# Side-chain changes in a nanobody against the toxin CcdB

The site on toxin CcdB, from Enterobacterales, poses a mixed chemical problem. A loop with opposite charges side by side lies next to aromatic and aliphatic residues, so a binder must accommodate charged groups, exposed backbone and nonpolar surface together. Nothing here is measured: all structures and effects on binding are computed predictions.

Target sequence: MQFTVYEYRRESAYTMFVDVQSDIVETPERRMVIPLVEARHFSAKVSPALFPVIQVSGIDYRLLTTELASVNSRFFGEVLGDASPDAEAIKNALNLMFWGV

Starting nanobody: QVQLVESGGGLVQAGGSLRLSCAASGRTSSIGLMGWFRQAPGKEREFVAVVRIIGGSTDYAHSVKGRFTISRDNAKNTVYLQMNSLKPEDTAVYYCAVELPGLSFSGDYYWGQGTQVTVSS

Co-folded model of the target and the binder:
Amino acid sequence: MQFTVYEYRRESAYTMFVDVQSDIVETPERRMVIPLVEARHFSAKVSPALFPVIQVSGIDYRLLTTELASVNSRFFGEVLGDASPDAEAIKNALNLMFWGV
Amino acid sequence: QVQLVESGGGLVQAGGSLRLSCAASGRTSSIGLMGWFRQAPGKEREFVAVVRIIGGSTDYAHSVKGRFTISRDNAKNTVYLQMNSLKPEDTAVYYCAVELPGLSFSGDYYWGQGTQVTVSS
Repeated sequence: MQFTVYEYRRESAYTMFVDVQSDIVETPERRMVIPLVEARHFSAKVSPALFPVIQVSGIDYRLLTTELASVNSRFFGEVLGDASPDAEAIKNALNLMFWGV
Repeated sequence: QVQLVESGGGLVQAGGSLRLSCAASGRTSSIGLMGWFRQAPGKEREFVAVVRIIGGSTDYAHSVKGRFTISRDNAKNTVYLQMNSLKPEDTAVYYCAVELPGLSFSGDYYWGQGTQVTVSS
């Protein structure tokens, strides 16, 4: 579901991601996601517009927008939170990445 | 490209210890995760232990937690698996695995050739 944060159910460098695909767009077996990593692991010099901070359950995460990927639905784990309060920041990051605006 | 060289396998009695090593060379700056999987005869390959390059966090399979320790030498791009209190059910081929960030969501790893660990009772 769009703007829902899920556990990545695989042993990976990334442990969680946000679903960014529109709920109207149906794709069998895969959805488009962006990984989240705790913001404390990043320097203050990362671009805040391209890599916005998303809060999940009181913890700050950096949205790694350039790591956008298709993920098989079998790897979607537990729901860890709701990123819909940050939807405008996520949309702006995607617009910046694809269109420069 | 990444090349993986595994070592340290062998035959050991139950209760004994072994230390596995995996050295990565080539395009190692893109590695996001290093770890170990194992495959016993007639079984599917299973997760054993991983270490994440960002943050340094580790995860272990439940069956090895408390007995196995994964560690990494950042300067040498080498991962180690210290295996203590070995049991016959730990007998398997142990595979080094690395994950590249661009392939994190593809569901695949680069694999080593594997090293045999045999634990006799």

Numbering is sequential along each chain, rather than by an antibody scheme. All mutations are in the binder, and each mutant is compared with the baseline, the best design up to that point.

## 1. p.Leu33Ile

Predicted binding with p.Leu33Ile worsens. In CDR1, Leu33 rests against target Ser12 and Ala13, whereas the mutant cannot be placed reliably on the target. Isoleucine is just as nonpolar but branches closer to the backbone, which suggests that shape matters here.

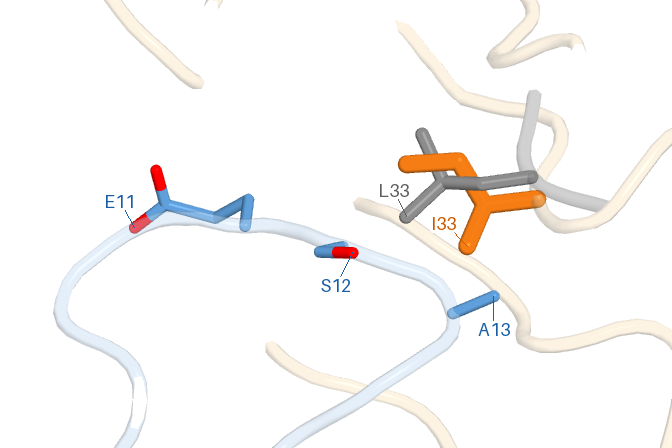
Close-up of p.Leu33Ile near target Glu11, Ser12 and Ala13, with the old side chain gray, the new one orange and target residues blue. Here and below, any dashes link polar atoms that lie close in one sampled model; a bond that most other predictions lack is treated as absent in the text.

## 2. p.Gly107Arg

For the p.Gly107Arg mutant, the computed verdict is a severely impaired binder. Gly107 in CDR3 only grazes target Arg10, and with arginine no dependable binding mode emerges. The added bulk may crowd the loop, and a positive charge beside Arg10 could compound the problem.

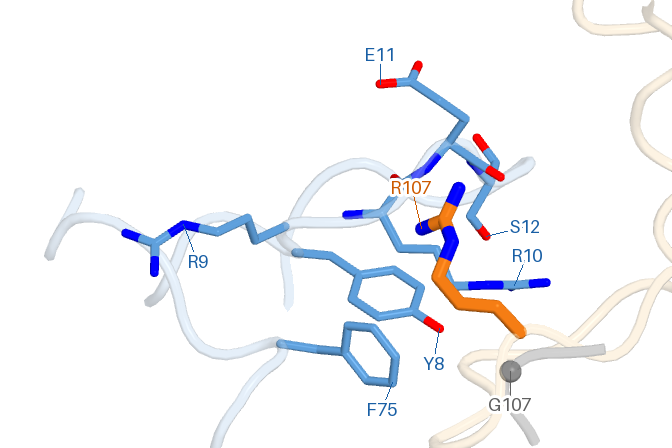
The p.Gly107Arg mutant overlaid on the baseline pose, with target Tyr8 to Ser12 and Phe75.

## 3. p.Leu33Glu

The bottom line on p.Leu33Glu is much poorer predicted binding. The position of the nanobody becomes uncertain. Glutamate puts a charge where leucine covers target Ser12 and Ala13, neither of which can neutralize it. Together with the isoleucine result, this suggests that both nonpolar character and shape count.

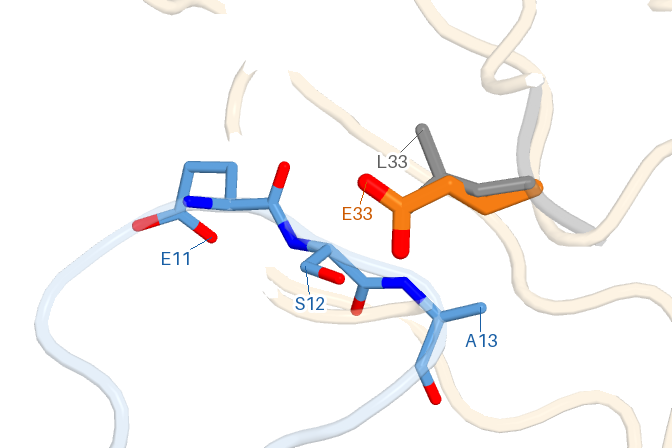
The p.Leu33Glu mutant overlaid on the baseline pose, with target Glu11, Ser12 and Ala13.

## 4. p.Ile54Arg

All told, the p.Ile54Arg mutant is expected to bind about as well as the baseline. Ile54 in CDR2 lies against target His41; arginine keeps that contact and also reaches Phe42. The extra reach brings no evident gain, so the position appears tolerant, and isoleucine stays.

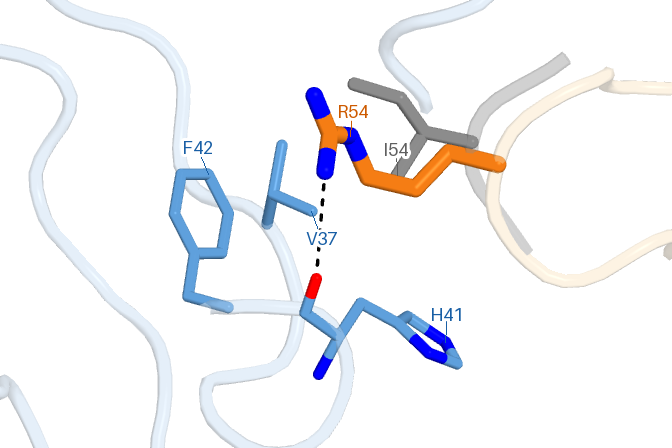
Close-up of p.Ile54Arg with target Val37, His41 and Phe42.

## 5. p.Arg52Ser

For this binder, p.Arg52Ser greatly hinders predicted binding. Arg52 in CDR2 forms a salt bridge with target Glu11, hydrogen-bonds to the Ser12 backbone and lies against Ala13 and Thr15. The mutant has no reliable placement, probably because serine lacks both the charge and the length for this role.

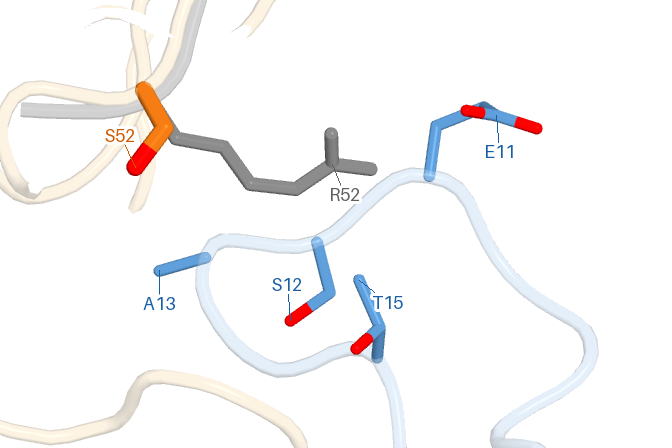
The p.Arg52Ser mutant overlaid on the baseline pose, with target Glu11, Ser12, Ala13 and Thr15.

## 6. p.Arg52Tyr

Modelled binding with p.Arg52Tyr worsens sharply, and the arrangement of the complex is again uncertain. Tyrosine is large and can donate a hydrogen bond, but it cannot form arginine's salt bridge with target Glu11. Bulk alone seems to be no substitute for a flexible, positive side chain.

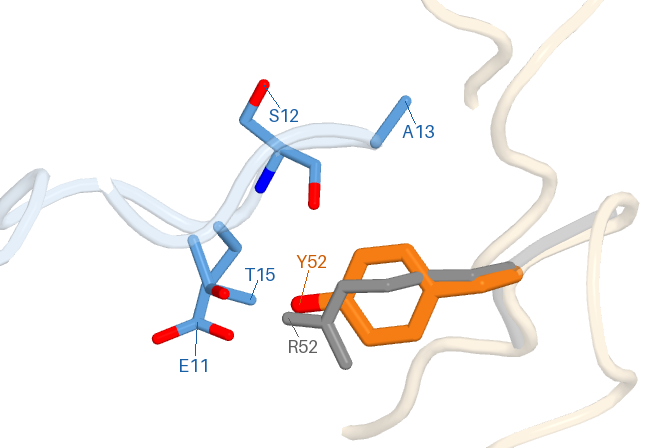
The p.Arg52Tyr mutant overlaid on the baseline pose, with target Glu11, Ser12, Ala13 and Thr15.

## 7. p.Asp59Ser

For the p.Asp59Ser mutant, the computed verdict is an improved binder. Asp59 in CDR2 holds a negative charge close to target Glu11, which is also negative. The small, neutral serine makes only glancing contact with Glu11, so the gain probably comes from relieving repulsion. This mutation enters the baseline.

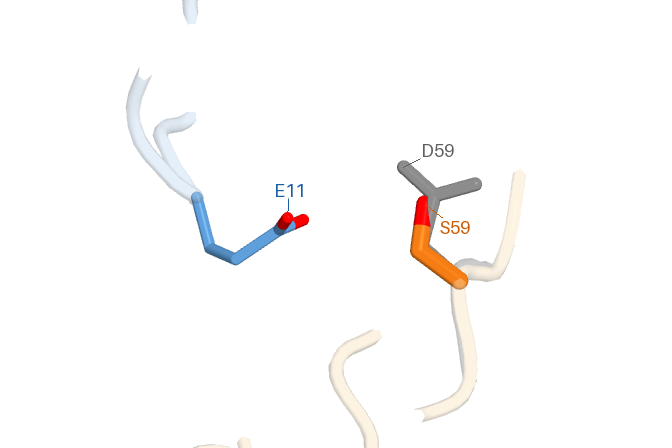
Close-up of p.Asp59Ser with target Glu11.

## 8. p.Arg52Tyr

The bottom line on p.Arg52Tyr, now in the Ser59 background, is far poorer predicted binding. Arginine's contacts with target Glu11, Ser12, Ala13 and Thr15 again give way to an uncertain complex. Removing the nearby negative charge does not appear to make the salt bridge dispensable.

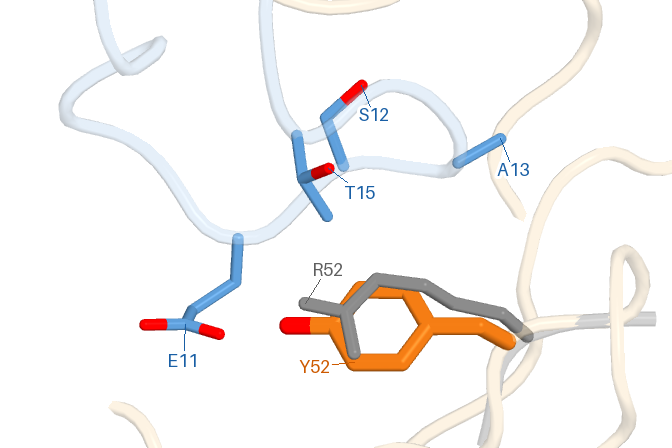
The p.Arg52Tyr mutant overlaid on the baseline pose, with target Glu11, Ser12, Ala13 and Thr15.

## 9. p.Ser104Ala

All told, the p.Ser104Ala mutant is predicted to bind much as the baseline does. At this CDR3 position, serine and alanine both sit against target Tyr14 and hydrogen-bond to Tyr8 through their own backbone. The hydroxyl thus seems to contribute little. The baseline keeps serine.

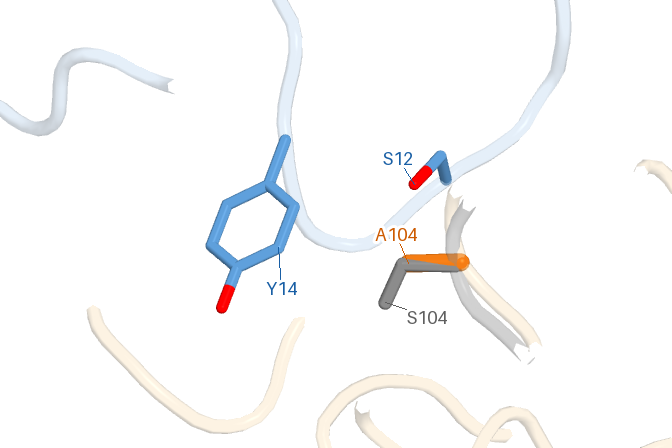
Close-up of p.Ser104Ala with target Ser12 and Tyr14.

## 10. p.Gly107Lys

For this binder, p.Gly107Lys hinders predicted binding. In the current baseline, the Gly107 backbone hydrogen-bonds to target Arg10, and lysine preserves that bond. Elsewhere, binder Val50 loses contact with target Glu11, and binder Tyr109 no longer rests on Arg10. A side chain here may shift the surrounding interface.

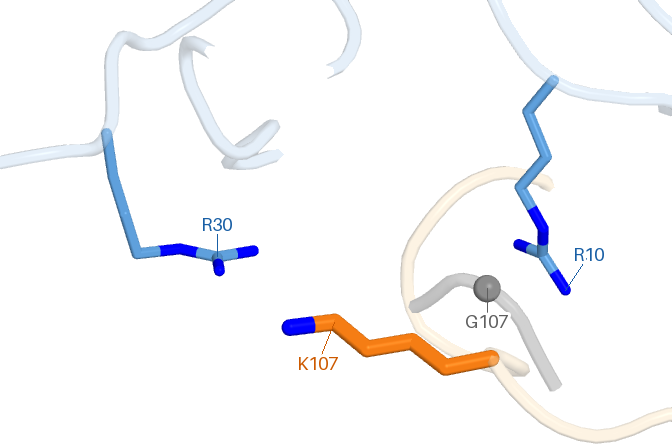
Close-up of p.Gly107Lys with target Arg10 and Arg30.

## 11. p.Gly107Leu

Predicted binding with p.Gly107Leu worsens. Leucine keeps the backbone hydrogen bond to target Arg10 and adds packing against it, but binder Val50 again loses touch with target Glu11. Because leucine is neutral, charge cannot explain all the losses at this position. Glycine's small size or backbone freedom is the likelier requirement.

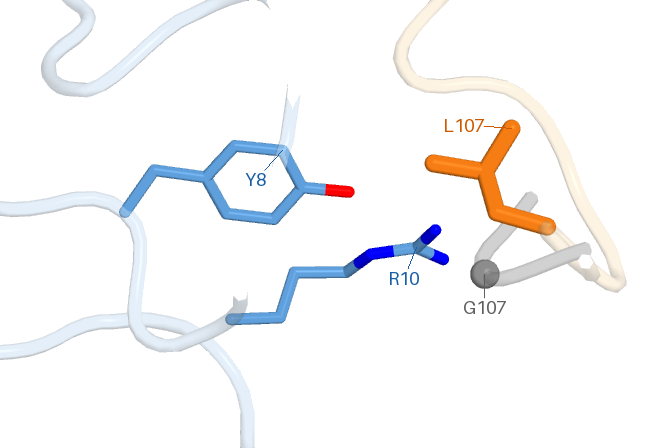
Close-up of p.Gly107Leu with target Tyr8 and Arg10.

## 12. p.Pro101Leu

For the p.Pro101Leu mutant, the computed verdict is an improved binder. Pro101 in CDR3 has no persistent contact with the target, whereas leucine reaches Tyr14. An aliphatic side chain suits that aromatic ring, and the new packing plausibly explains the gain, although freeing the backbone from proline may also contribute. Leu101 joins Ser59 in the baseline.

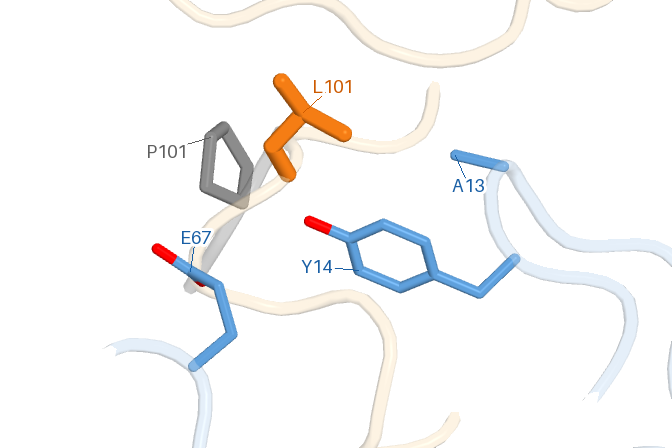
Close-up of p.Pro101Leu with target Ala13, Tyr14 and Glu67.

## 13. p.Tyr109Ser

The bottom line on p.Tyr109Ser is much poorer predicted binding. Tyr109 in CDR3 lies against target Arg10 and hydrogen-bonds to the Glu11 backbone. With serine, no trustworthy complex emerges. Serine retains a hydroxyl, but probably misses the ring that supplies both packing surface and reach.

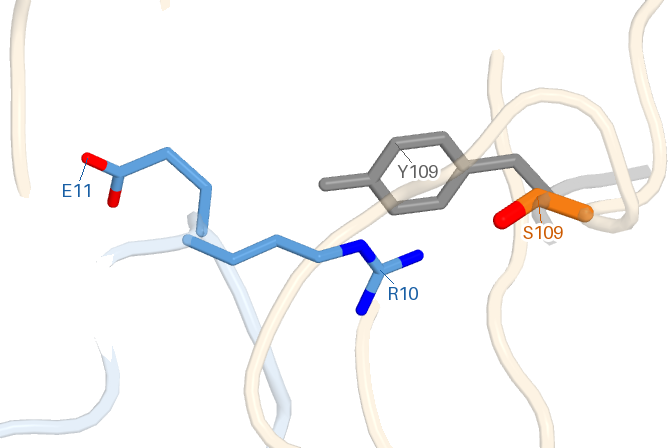
The p.Tyr109Ser mutant overlaid on the baseline pose, with target Arg10 and Glu11.

## 14. p.Gly32Ala

All told, the p.Gly32Ala mutant is expected to bind the target more weakly. Glycine and alanine at this CDR1 position both just brush target Ala13, but the mutant loses the hydrogen bond from the binder's Ser104 backbone to target Arg10. The methyl group may alter how the loops sit, though the local contacts do not show how.

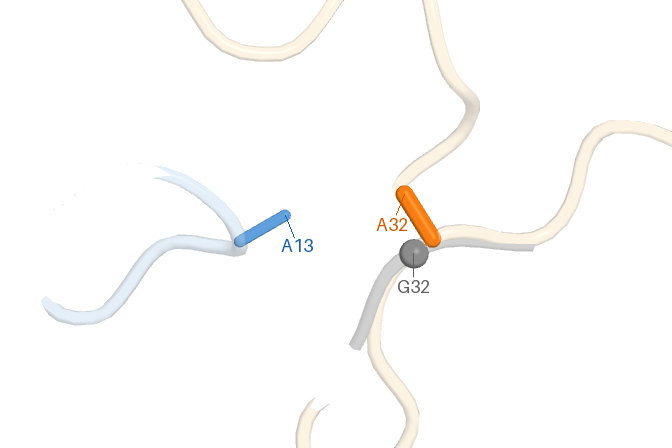
Close-up of p.Gly32Ala with target Ala13.

## 15. p.Asp108Tyr

For this binder, p.Asp108Tyr is predicted to be roughly neutral. Residue 108 in CDR3 has only marginal contact with target Arg10, whether it is aspartate or tyrosine. Despite its opposite charge, the aspartate does not appear to be an important partner for Arg10. The baseline is unchanged.

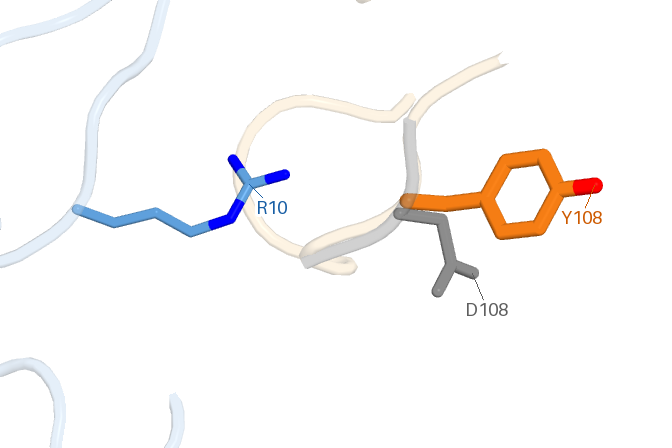
Close-up of p.Asp108Tyr with target Arg10.

## 16. p.Gly55Leu

Modelled binding with p.Gly55Leu worsens. Gly55 in CDR2 scarcely meets target His41, whereas leucine packs against it. That added contact does not explain the decline; one possibility is that the loop needs a backbone conformation that glycine adopts more easily.

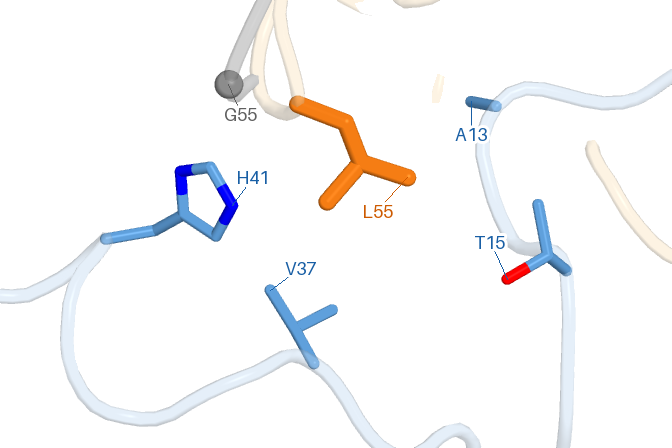
Close-up of p.Gly55Leu with target Ala13, Thr15, Val37 and His41.

## 17. p.Ser104Ala

For p.Ser104Ala, now alongside Ser59 and Leu101, the computed verdict is an improved binder. Both serine and alanine rest against target Tyr14 and make backbone hydrogen bonds to Tyr8 and Arg10, so the contacts do not explain the gain. The mutation is about neutral before Leu101 is present, which suggests that alanine may suit the more nonpolar surroundings of Tyr14. It is carried forward.

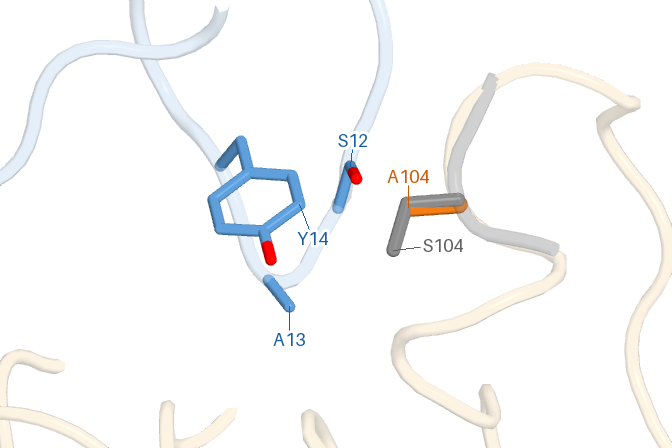
Close-up of p.Ser104Ala with target Ser12, Ala13 and Tyr14.

## The resulting design and what the site favors

The best design is p.Asp59Ser/p.Pro101Leu/p.Ser104Ala. Its predicted binding is far better than that of the starting nanobody, although its modelled interface is only moderately certain.

Final nanobody: QVQLVESGGGLVQAGGSLRLSCAASGRTSSIGLMGWFRQAPGKEREFVAVVRIIGGSTSYAHSVKGRFTISRDNAKNTVYLQMNSLKPEDTAVYYCAVELLGLAFSGDYYWGQGTQVTVSS

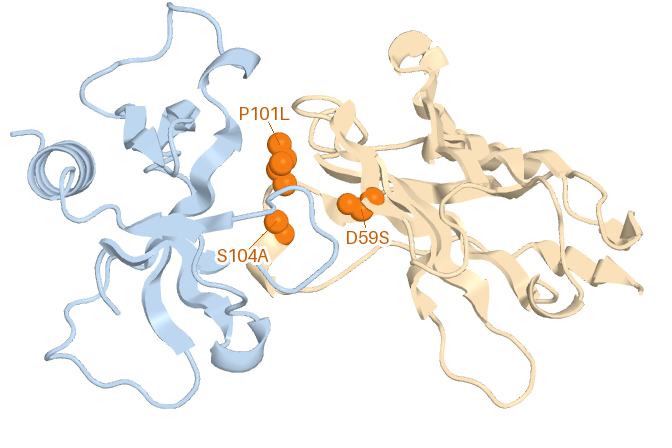
The whole final complex, with the target pale blue, the binder pale orange and side chains that differ from the start as orange spheres.

The predictions favor a binder that matches the target loop from Arg10 to Ala13 in both charge and shape. Binder Arg52 supplies a long, positive partner for Glu11, Tyr109 an aromatic ring against Arg10, and Leu33 a nonpolar cover for Ser12 and Ala13. Binder Glu99 pairs with target Arg10, and framework Phe47 rests on target Glu11, though neither is varied here.

Around target Tyr14, the predictions favor nonpolar side chains: leucine at binder position 101 and, alongside it, alanine at 104. Binder Phe105, also unvaried, spans target Tyr8, Tyr14, Val33, Pro35, Ala69 and Val71. Positions 54 and 108 tolerate the substitutions tried.

The predictions argue against a negative charge at binder position 59, where a small, neutral residue fares better beside target Glu11. They also disfavor replacing Arg52, Leu33 or Tyr109, and adding side chains at Gly32, Gly55 or Gly107, even where this creates a new contact.